Design review of a nanobody against a bacterial thiaminase-2/PQQC domain protein

The target was a bacterial thiaminase-2/PQQC domain-containing protein, possibly one domain of a longer chain. Its site consisted of two stretches, distant in sequence, in each of which a short loop joins helices. All structures and outcomes described here came from computation, not measurement.

Target sequence: MDFKQVLDNKIADHNLLNHPFYQAWSAGELPIKALRAYAREYGAFISTIPKGWDTLDDAETAAEETEHIDMWADFADGLDTTVSEAQIPQVKALLETADELFSEPATALGALYAFEAQQPATAQSKLAGLKAFYQLPETVEPYFETHSHNEHEAEKLLERIGALPSESHTTVVQACEQMSTALWDALTGIHDAECA

Starting nanobody: QVQLVESGGGLVQAGGSLRLSCGASGTDVSMFPFGWYRQASGKQRELVASITKDGRTNYADSVKGRFTISRDNAKNTVYLQMNSLKPEDTAVYYCKAFLIDDDDTLSYWGQGTQVTVSS

A model of the two together, with the target as the first chain:
Amino acid sequence: MDFKQVLDNKIADHNLLNHPFYQAWSAGELPIKALRAYAREYGAFISTIPKGWDTLDDAETAAEETEHIDMWADFADGLDTTVSEAQIPQVKALLETADELFSEPATALGALYAFEAQQPATAQSKLAGLKAFYQLPETVEPYFETHSHNEHEAEKLLERIGALPSESHTTVVQACEQMSTALWDALTGIHDAECA
Amino acid sequence: QVQLVESGGGLVQAGGSLRLSCGASGTDVSMFPFGWYRQASGKQRELVASITKDGRTNYADSVKGRFTISRDNAKNTVYLQMNSLKPEDTAVYYCKAFLIDDDDTLSYWGQGTQVTVSS
């Protein structure tokens, strides 16, 4: 049984690169206010990622992701904003989903995989868009540059998932699906709020 | 009203060069960032080069070192110099002017010019 394929099929139902928000980003069709809202709102979610790795007892990765929060702060600063409490309902729902799913190892594995498996491709697309279309300080780029090459995180999660008893697999798949849906819905919320 | 007209396309042998021109009317090329896009038959349109208002350039990996975007404000024209052309560069090439501000985006497209690279 190819469990990676099961998880990837769940992610494919809400593949973030197909989301209109990221498509507009890659085409240079997002106004600055939309990027600014994304930096504020999605940054709140980025700030939860170290908790997921802490739950998995991977302190080294948790520390690395904590340092990456500073790179996201530089991205927000380059857009003349800061990360703050989420205001968009779908982003609040994403944060509640993350809080729940990152509280236990099996659900944290599935939820983190939903995010980490998509990071290299989405980060590459976002970085390319920033470089090609936006006249912003280069300090907006490091978060996306670092995560453009970060396939290792998803591989570690798959190894850990493979080591679980088979009765945990349903829980992992459900968490992956829940997080995939919540991520998609958060982008929809940001898009609807700022892209009339 | 802003209009963009591409020219300079044609048939060229592999290893050859072409220079595409994007002439602007109804605006100054200094008012916008520009991009050159290409669309090969059956494929999605892709950005190959861009230039900001202050002259910063960006290139797709597939064309780095071979293609150069430039702007001549006096001639109101944006160029794409294409060197060391390969058959996979065969496509319709489009010029795009775009503006991104706080509240809105704006874009104008040319009609395209065909580039065909024979082996």

Numbering is sequential along each chain and follows no antibody scheme. The binder began with CDR2 against target residues 131 to 135, and CDR3 along residues 27 to 36 and against Phe133 and Tyr134. Each variant was made from and compared with the reference, the best design up to that point.

1. The binder's Asn58, a CDR2 residue resting against target Lys131 and Ala132, was changed to Gly. The variant was predicted to bind more weakly and was dropped. Glycine made no steady contact, and binder Ser50 lost its hydrogen bond to the target's Ala132 backbone. A side chain at 58 probably helped hold this part of CDR2 in place.

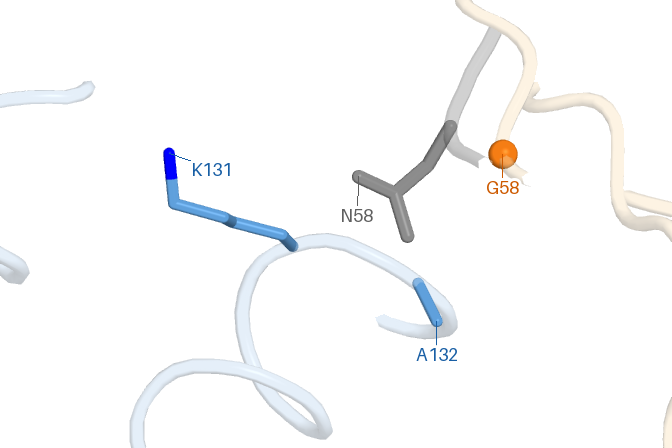
Asn58 to Gly beside target Lys131 and Ala132, with the old side chain gray, the new residue orange and target residues blue. These views use one predicted model apiece and draw its polar contacts as dashes; only those that persist from model to model count as bonds in the text.

2. Two CDR2 changes came together, Ser50 to Met and Asn58 to His. The serine had hydrogen-bonded to the target's Ala132 backbone, while the asparagine lay against Lys131 and Ala132. The modelled interface deteriorated. Met50 reached target Phe133, but His58 found no lasting contact, so one new hydrophobic contact apparently did not repay the two residues' former interactions.

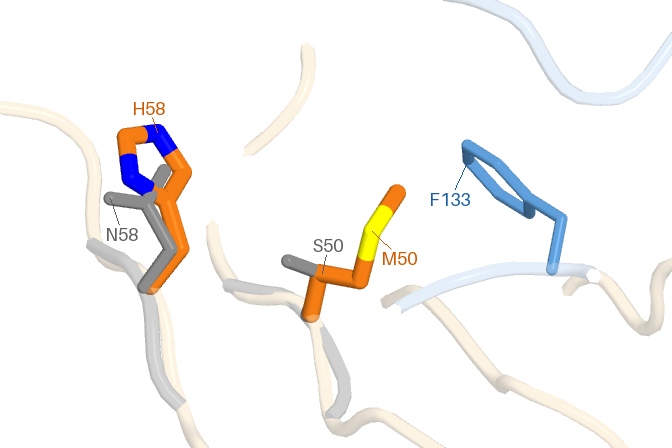
Ser50 to Met and Asn58 to His near target Phe133, with the old binder laid onto the new pose.

3. Lys53 to Ile was combined with Asn58 to Tyr, both in CDR2. The lysine had only grazed target Gln135, and the asparagine had touched Lys131 and Ala132. The pair was predicted to boost binding greatly and became the reference. Tyr58 covered target Ala128 as well as Lys131 and Ala132, and the Ile53 backbone hydrogen-bonded to Gln135. Binder Pro33 also met Gln135, and binder Asp103 formed a salt bridge with target Lys33. An aromatic ring plausibly suited a helix face of alanine methyls and a lysine's aliphatic stem, though the credit could not be divided between the changes.

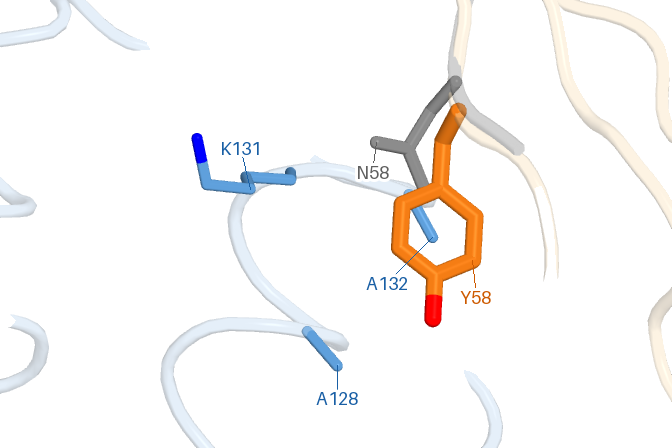
Asn58 to Tyr beside target Ala128, Lys131 and Ala132.

4. Lys96 to Met altered a CDR3 residue that by now only brushed target Ala27. The change was predicted to be neutral and was not kept. Methionine had no steady contact, while binder Tyr37 settled against target Phe133. The charge at 96 seemed to contribute little.

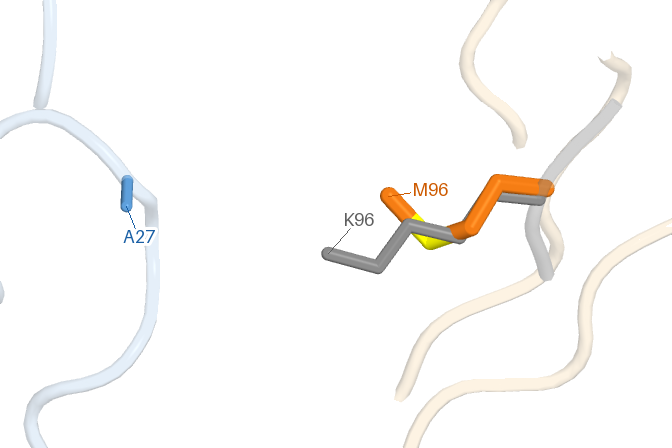
Lys96 to Met near target Ala27.

5. Tyr58 to Gly removed the binder ring that lay across target Ala128, Lys131 and Ala132. This was predicted to diminish binding sharply. Glycine replaced none of that packing, binder Pro33 left target Gln135, and binder Ser50 touched Ala132 without its hydrogen bond. Binder Lys96 regained an earlier bond to the target's Ala27 backbone, which evidently fell short of compensating. As a lone change, this variant tied much of the reference's predicted strength to the tyrosine.

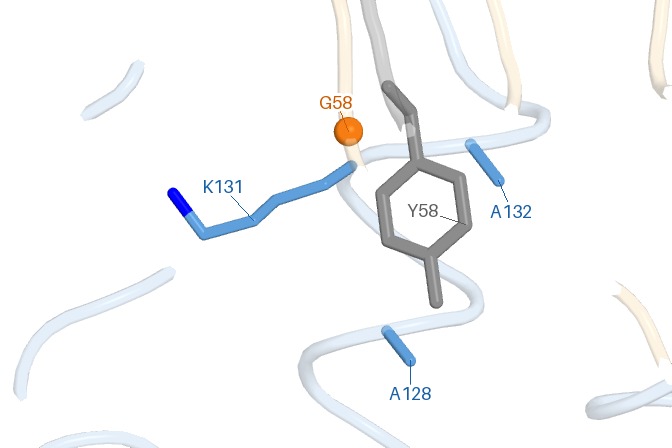
Tyr58 to Gly beside target Ala128, Lys131 and Ala132.

6. In CDR3, Asp101 was changed to Ser at a position whose backbone hydrogen-bonded to that of target Ile32. Predicted binding was about the same, and the reference stayed. Serine kept the bond, as expected for an interaction that uses no side chain. The salt bridge between binder Asp103 and target Lys33 disappeared at no evident cost.

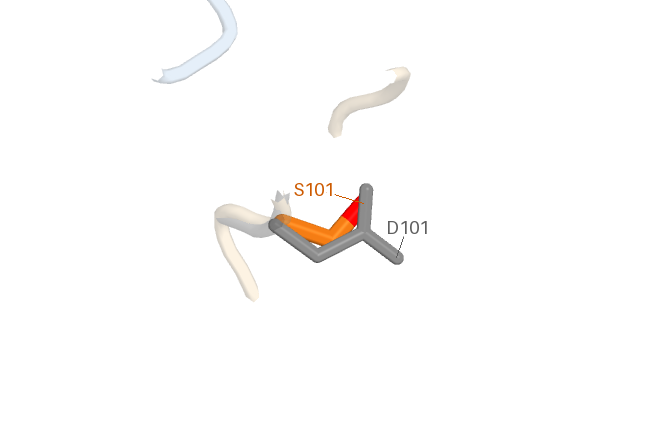
Asp101 to Ser, with no target residue close enough to be drawn.

7. Thr52, which sat in CDR2 against target Gln135, was changed to Leu. The modelled interface improved, and this variant became the reference. Leucine touched target Phe133 as well as Gln135. Binder Pro33 left Gln135, but binder Asp54 now packed against it and hydrogen-bonded to it through both backbone and side chain. The longer hydrophobic side chain probably filled space beside Phe133 and helped seat the loop.

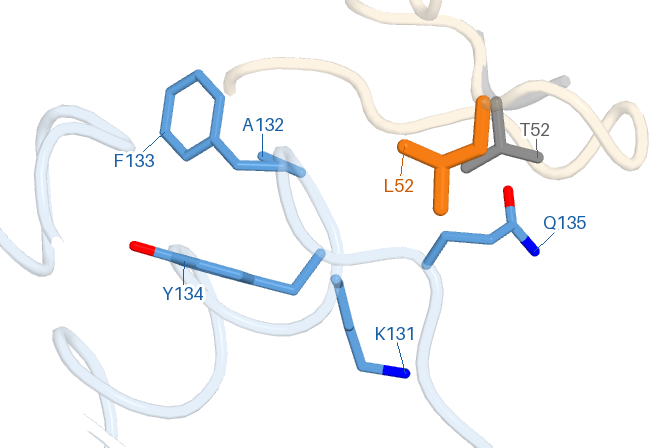
Thr52 to Leu beside target residues Lys131 to Gln135.

8. Tyr58 to Val in CDR2 was paired with Ile100 to Pro in CDR3. The tyrosine had covered target Ala128, Lys131 and Ala132, and the isoleucine had nestled among Gly28, Pro31, Ile32, Phe133 and Tyr134. The variant was predicted to bind far worse. Val58 had no steady contact and Pro100 retained only Tyr134. Binder Arg56 left target Glu138, and binder Thr105 traded its contact with Pro31 for a hydrogen bond to the Glu29 backbone. Two packing sites were weakened at once, so either could have dominated.

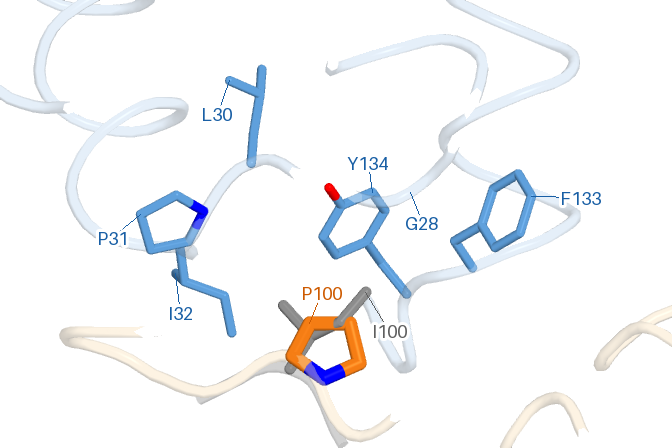
Ile100 to Pro among target Gly28, Leu30, Pro31, Ile32, Phe133 and Tyr134.

9. Ser50 to Tyr in CDR2 and Asp101 to Gly in CDR3 replaced residues that hydrogen-bonded to the backbones of target Ala132 and Ile32, respectively. Together they were predicted to be strongly deleterious. Gly101 kept its bond, whereas Tyr50 merely leaned on Ala132, and binder Ile53 and Asp54 lost their hydrogen bonds to target Gln135. The bulky ring may have displaced CDR2, although a cost from glycine's flexibility could not be excluded.

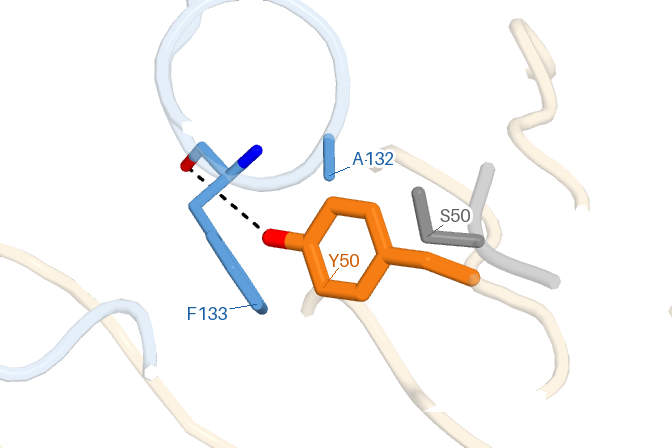
Ser50 to Tyr beside target Ala132 and Phe133.

10. Asp28 to Ser changed a CDR1 residue with no steady hold on the target. The modelled interface was essentially unchanged, and the serine was not adopted. It too made no lasting contact, consistent with a position outside the interface.

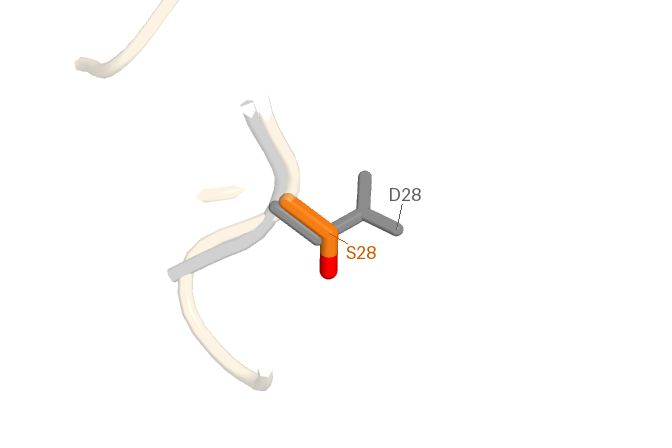
Asp28 to Ser, with no target residue near enough to be shown.

11. Asp54 to Lys reversed the charge of the CDR2 residue that packed against and hydrogen-bonded to target Gln135. The variant was predicted to bind much more weakly. The nanobody took a different pose, with Lys54 only skimming target Asp80, Thr81 and Thr82. A long, positive side chain cannot accept hydrogen bonds as aspartate does, which may have undermined the original fit.

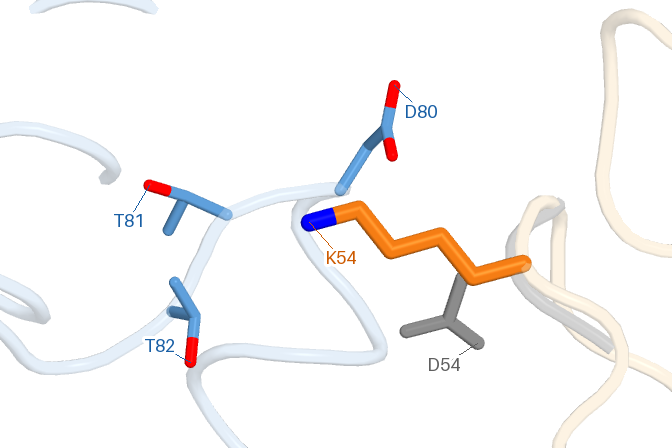
Asp54 to Lys near target Asp80, Thr81 and Thr82, with the old binder laid onto the new pose.

12. The binder's Asp102, in CDR3, was changed to Gln. It had formed a salt bridge with target Arg36 and a backbone-to-backbone hydrogen bond with Lys33. The change was predicted to be neutral, leaving the reference in place. Glutamine preserved the backbone bond, hydrogen-bonded to Arg36 and touched Ile32, suggesting that an uncharged polar partner could stand in for the acid.

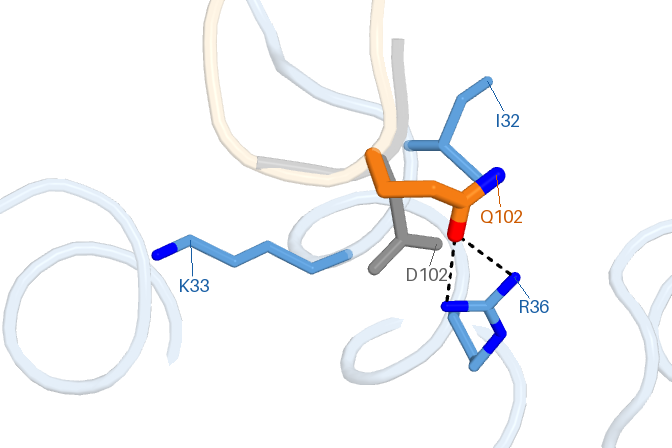
Asp102 to Gln beside target Ile32, Lys33 and Arg36.

13. Asp54 to Tyr in CDR2 came with Asp104 to Arg in CDR3. The first aspartate had been bonded to target Gln135, while the second made only glancing contact with Pro31. The modelled interface deteriorated markedly. The pose again differed, with Tyr54 hydrogen-bonded to target Asp80 and Arg104 just reaching Ile32. The resemblance to variant 11 pointed to the loss of Asp54, without clearing Arg104.

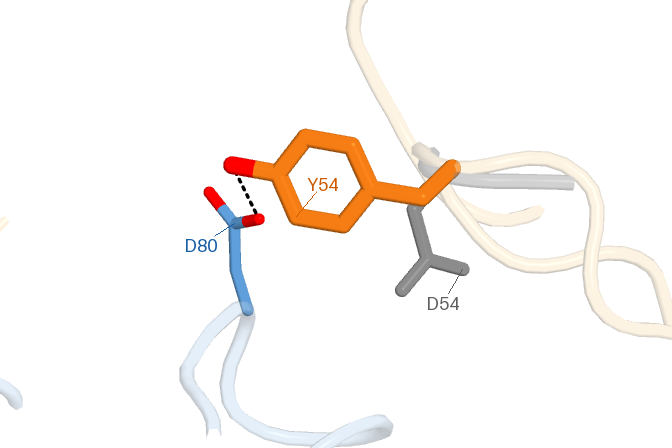
Asp54 to Tyr near target Asp80, with the old binder laid onto the new pose.

14. Ser50 to Met in CDR2 was joined by Phe98 to Asp in CDR3. The serine had bonded to the target's Ala132 backbone, and the phenylalanine had rested on Phe133. Predicted binding was far worse. No pose was reliable enough to read contacts from. Placing a charge against an aromatic target residue was a plausible cause, but Met50 had also appeared in the weaker variant 2.

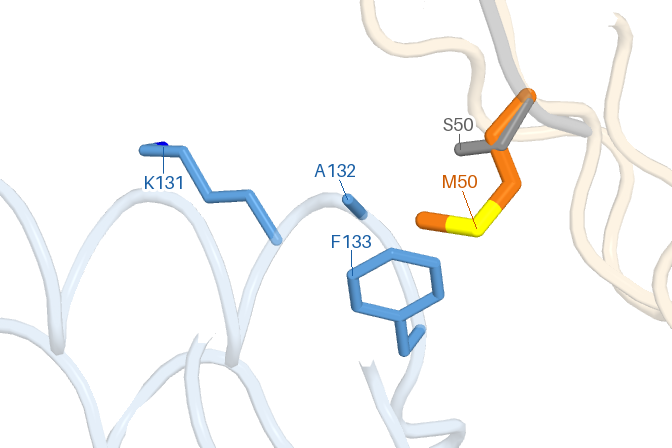
Ser50 to Met beside target Lys131, Ala132 and Phe133, with the variant laid onto the earlier design's pose.

15. Leu52 to Phe and Arg56 to Lys both fell in CDR2. The leucine had touched target Phe133 and Gln135, while the arginine lay against Glu138 and hydrogen-bonded to the Leu136 backbone. The pair was predicted to diminish binding greatly. Phe52 spread over target residues 132 to 135, and Lys56 made a salt bridge with Glu138 but no bond to Leu136. Binder Ile53 and Asp54 lost their backbone bonds to Gln135, and Asp54 its packing there. The new contacts seemed to come at the expense of the loop's fit.

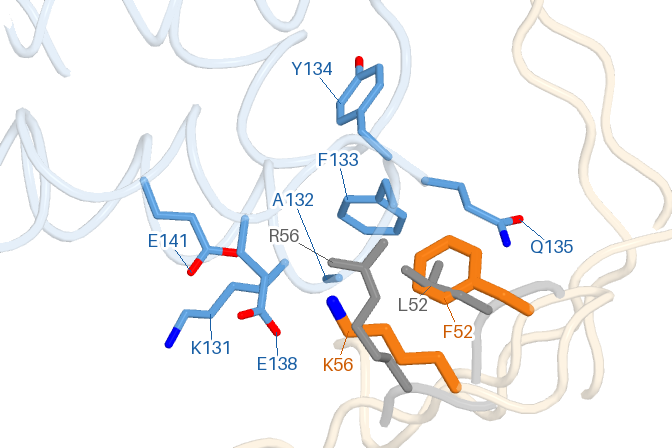
Leu52 to Phe and Arg56 to Lys beside target Lys131 to Gln135, Glu138 and Glu141.

16. Ser50 to Gly in CDR2 accompanied Asp103 to Asn in CDR3. The serine had bonded to the target's Ala132 backbone, and the aspartate now only brushed Pro31 and Lys33. The variant was predicted to bind worse. Gly50 made no steady contact, Asn103 remained marginal, and binder Leu52 picked up target Tyr134. The missing hydroxyl was the likelier cause, though it was not tested alone.

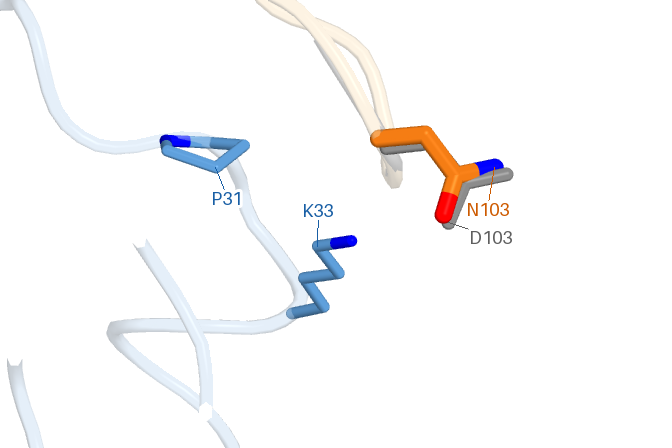
Asp103 to Asn near target Pro31 and Lys33.

17. Ile100 to Tyr enlarged the CDR3 residue lodged among target Gly28, Pro31, Ile32, Phe133 and Tyr134. The change was predicted to be deleterious. Tyrosine gained a hydrogen bond to the Gly28 backbone but lost Pro31 and Ile32, while binder Leu52 again reached Tyr134. A branched aliphatic side chain apparently fitted this hollow better than a flat ring.

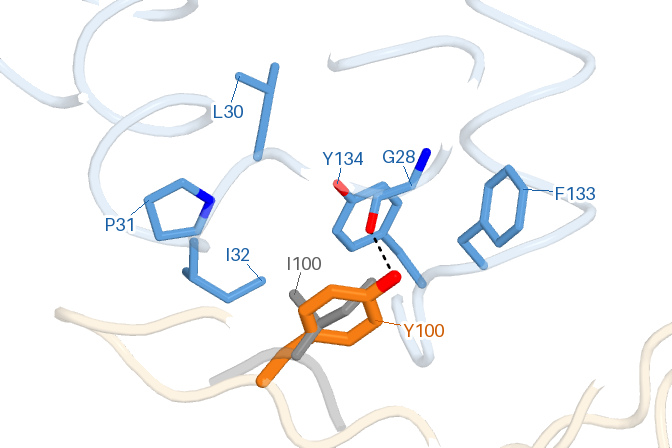
Ile100 to Tyr among target Gly28, Leu30, Pro31, Ile32, Phe133 and Tyr134.

The best design was variant 7, carrying Thr52 to Leu, Lys53 to Ile and Asn58 to Tyr. It was predicted to bind far more tightly than the starting nanobody, with a confidently modelled interface.

Final nanobody: QVQLVESGGGLVQAGGSLRLSCGASGTDVSMFPFGWYRQASGKQRELVASILIDGRTYYADSVKGRFTISRDNAKNTVYLQMNSLKPEDTAVYYCKAFLIDDDDTLSYWGQGTQVTVSS

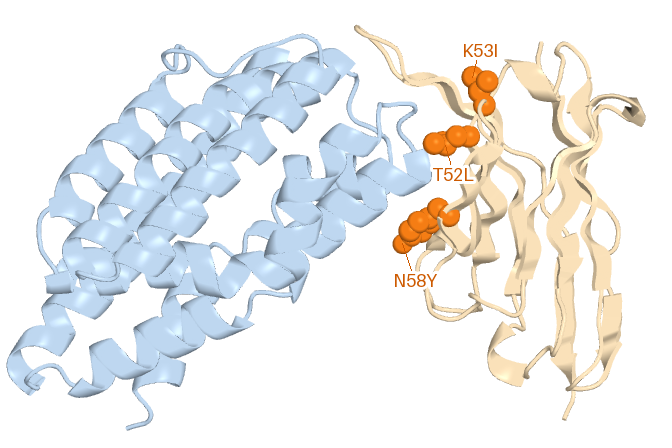
The whole final complex, with the target pale blue, the binder pale orange and side chains that differ from the start as orange spheres.

The predictions favored hydrophobic packing around target Phe133, supplied by binder Leu52, Phe98, Ile100 and framework Leu47, with Tyr58 across the neighboring helix. Around that core they favored Asp54 and the Ile53 backbone bonding to target Gln135. A small hydroxyl at binder position 50 and arginine at 56 also appeared worth keeping, although they, like Phe98, were only ever replaced in pairs. Binder positions 101 and 102 held the target through their backbones and tolerated serine and glutamine respectively, while changes at 28 and 96 made little difference. The predictions disfavored stripping the ring from 58, replacing Asp54 with a long or bulky residue, and swapping Ile100 for tyrosine. Paired changes also cautioned against aromatic rings at 50 or 52, a charge at 98 and proline at 100.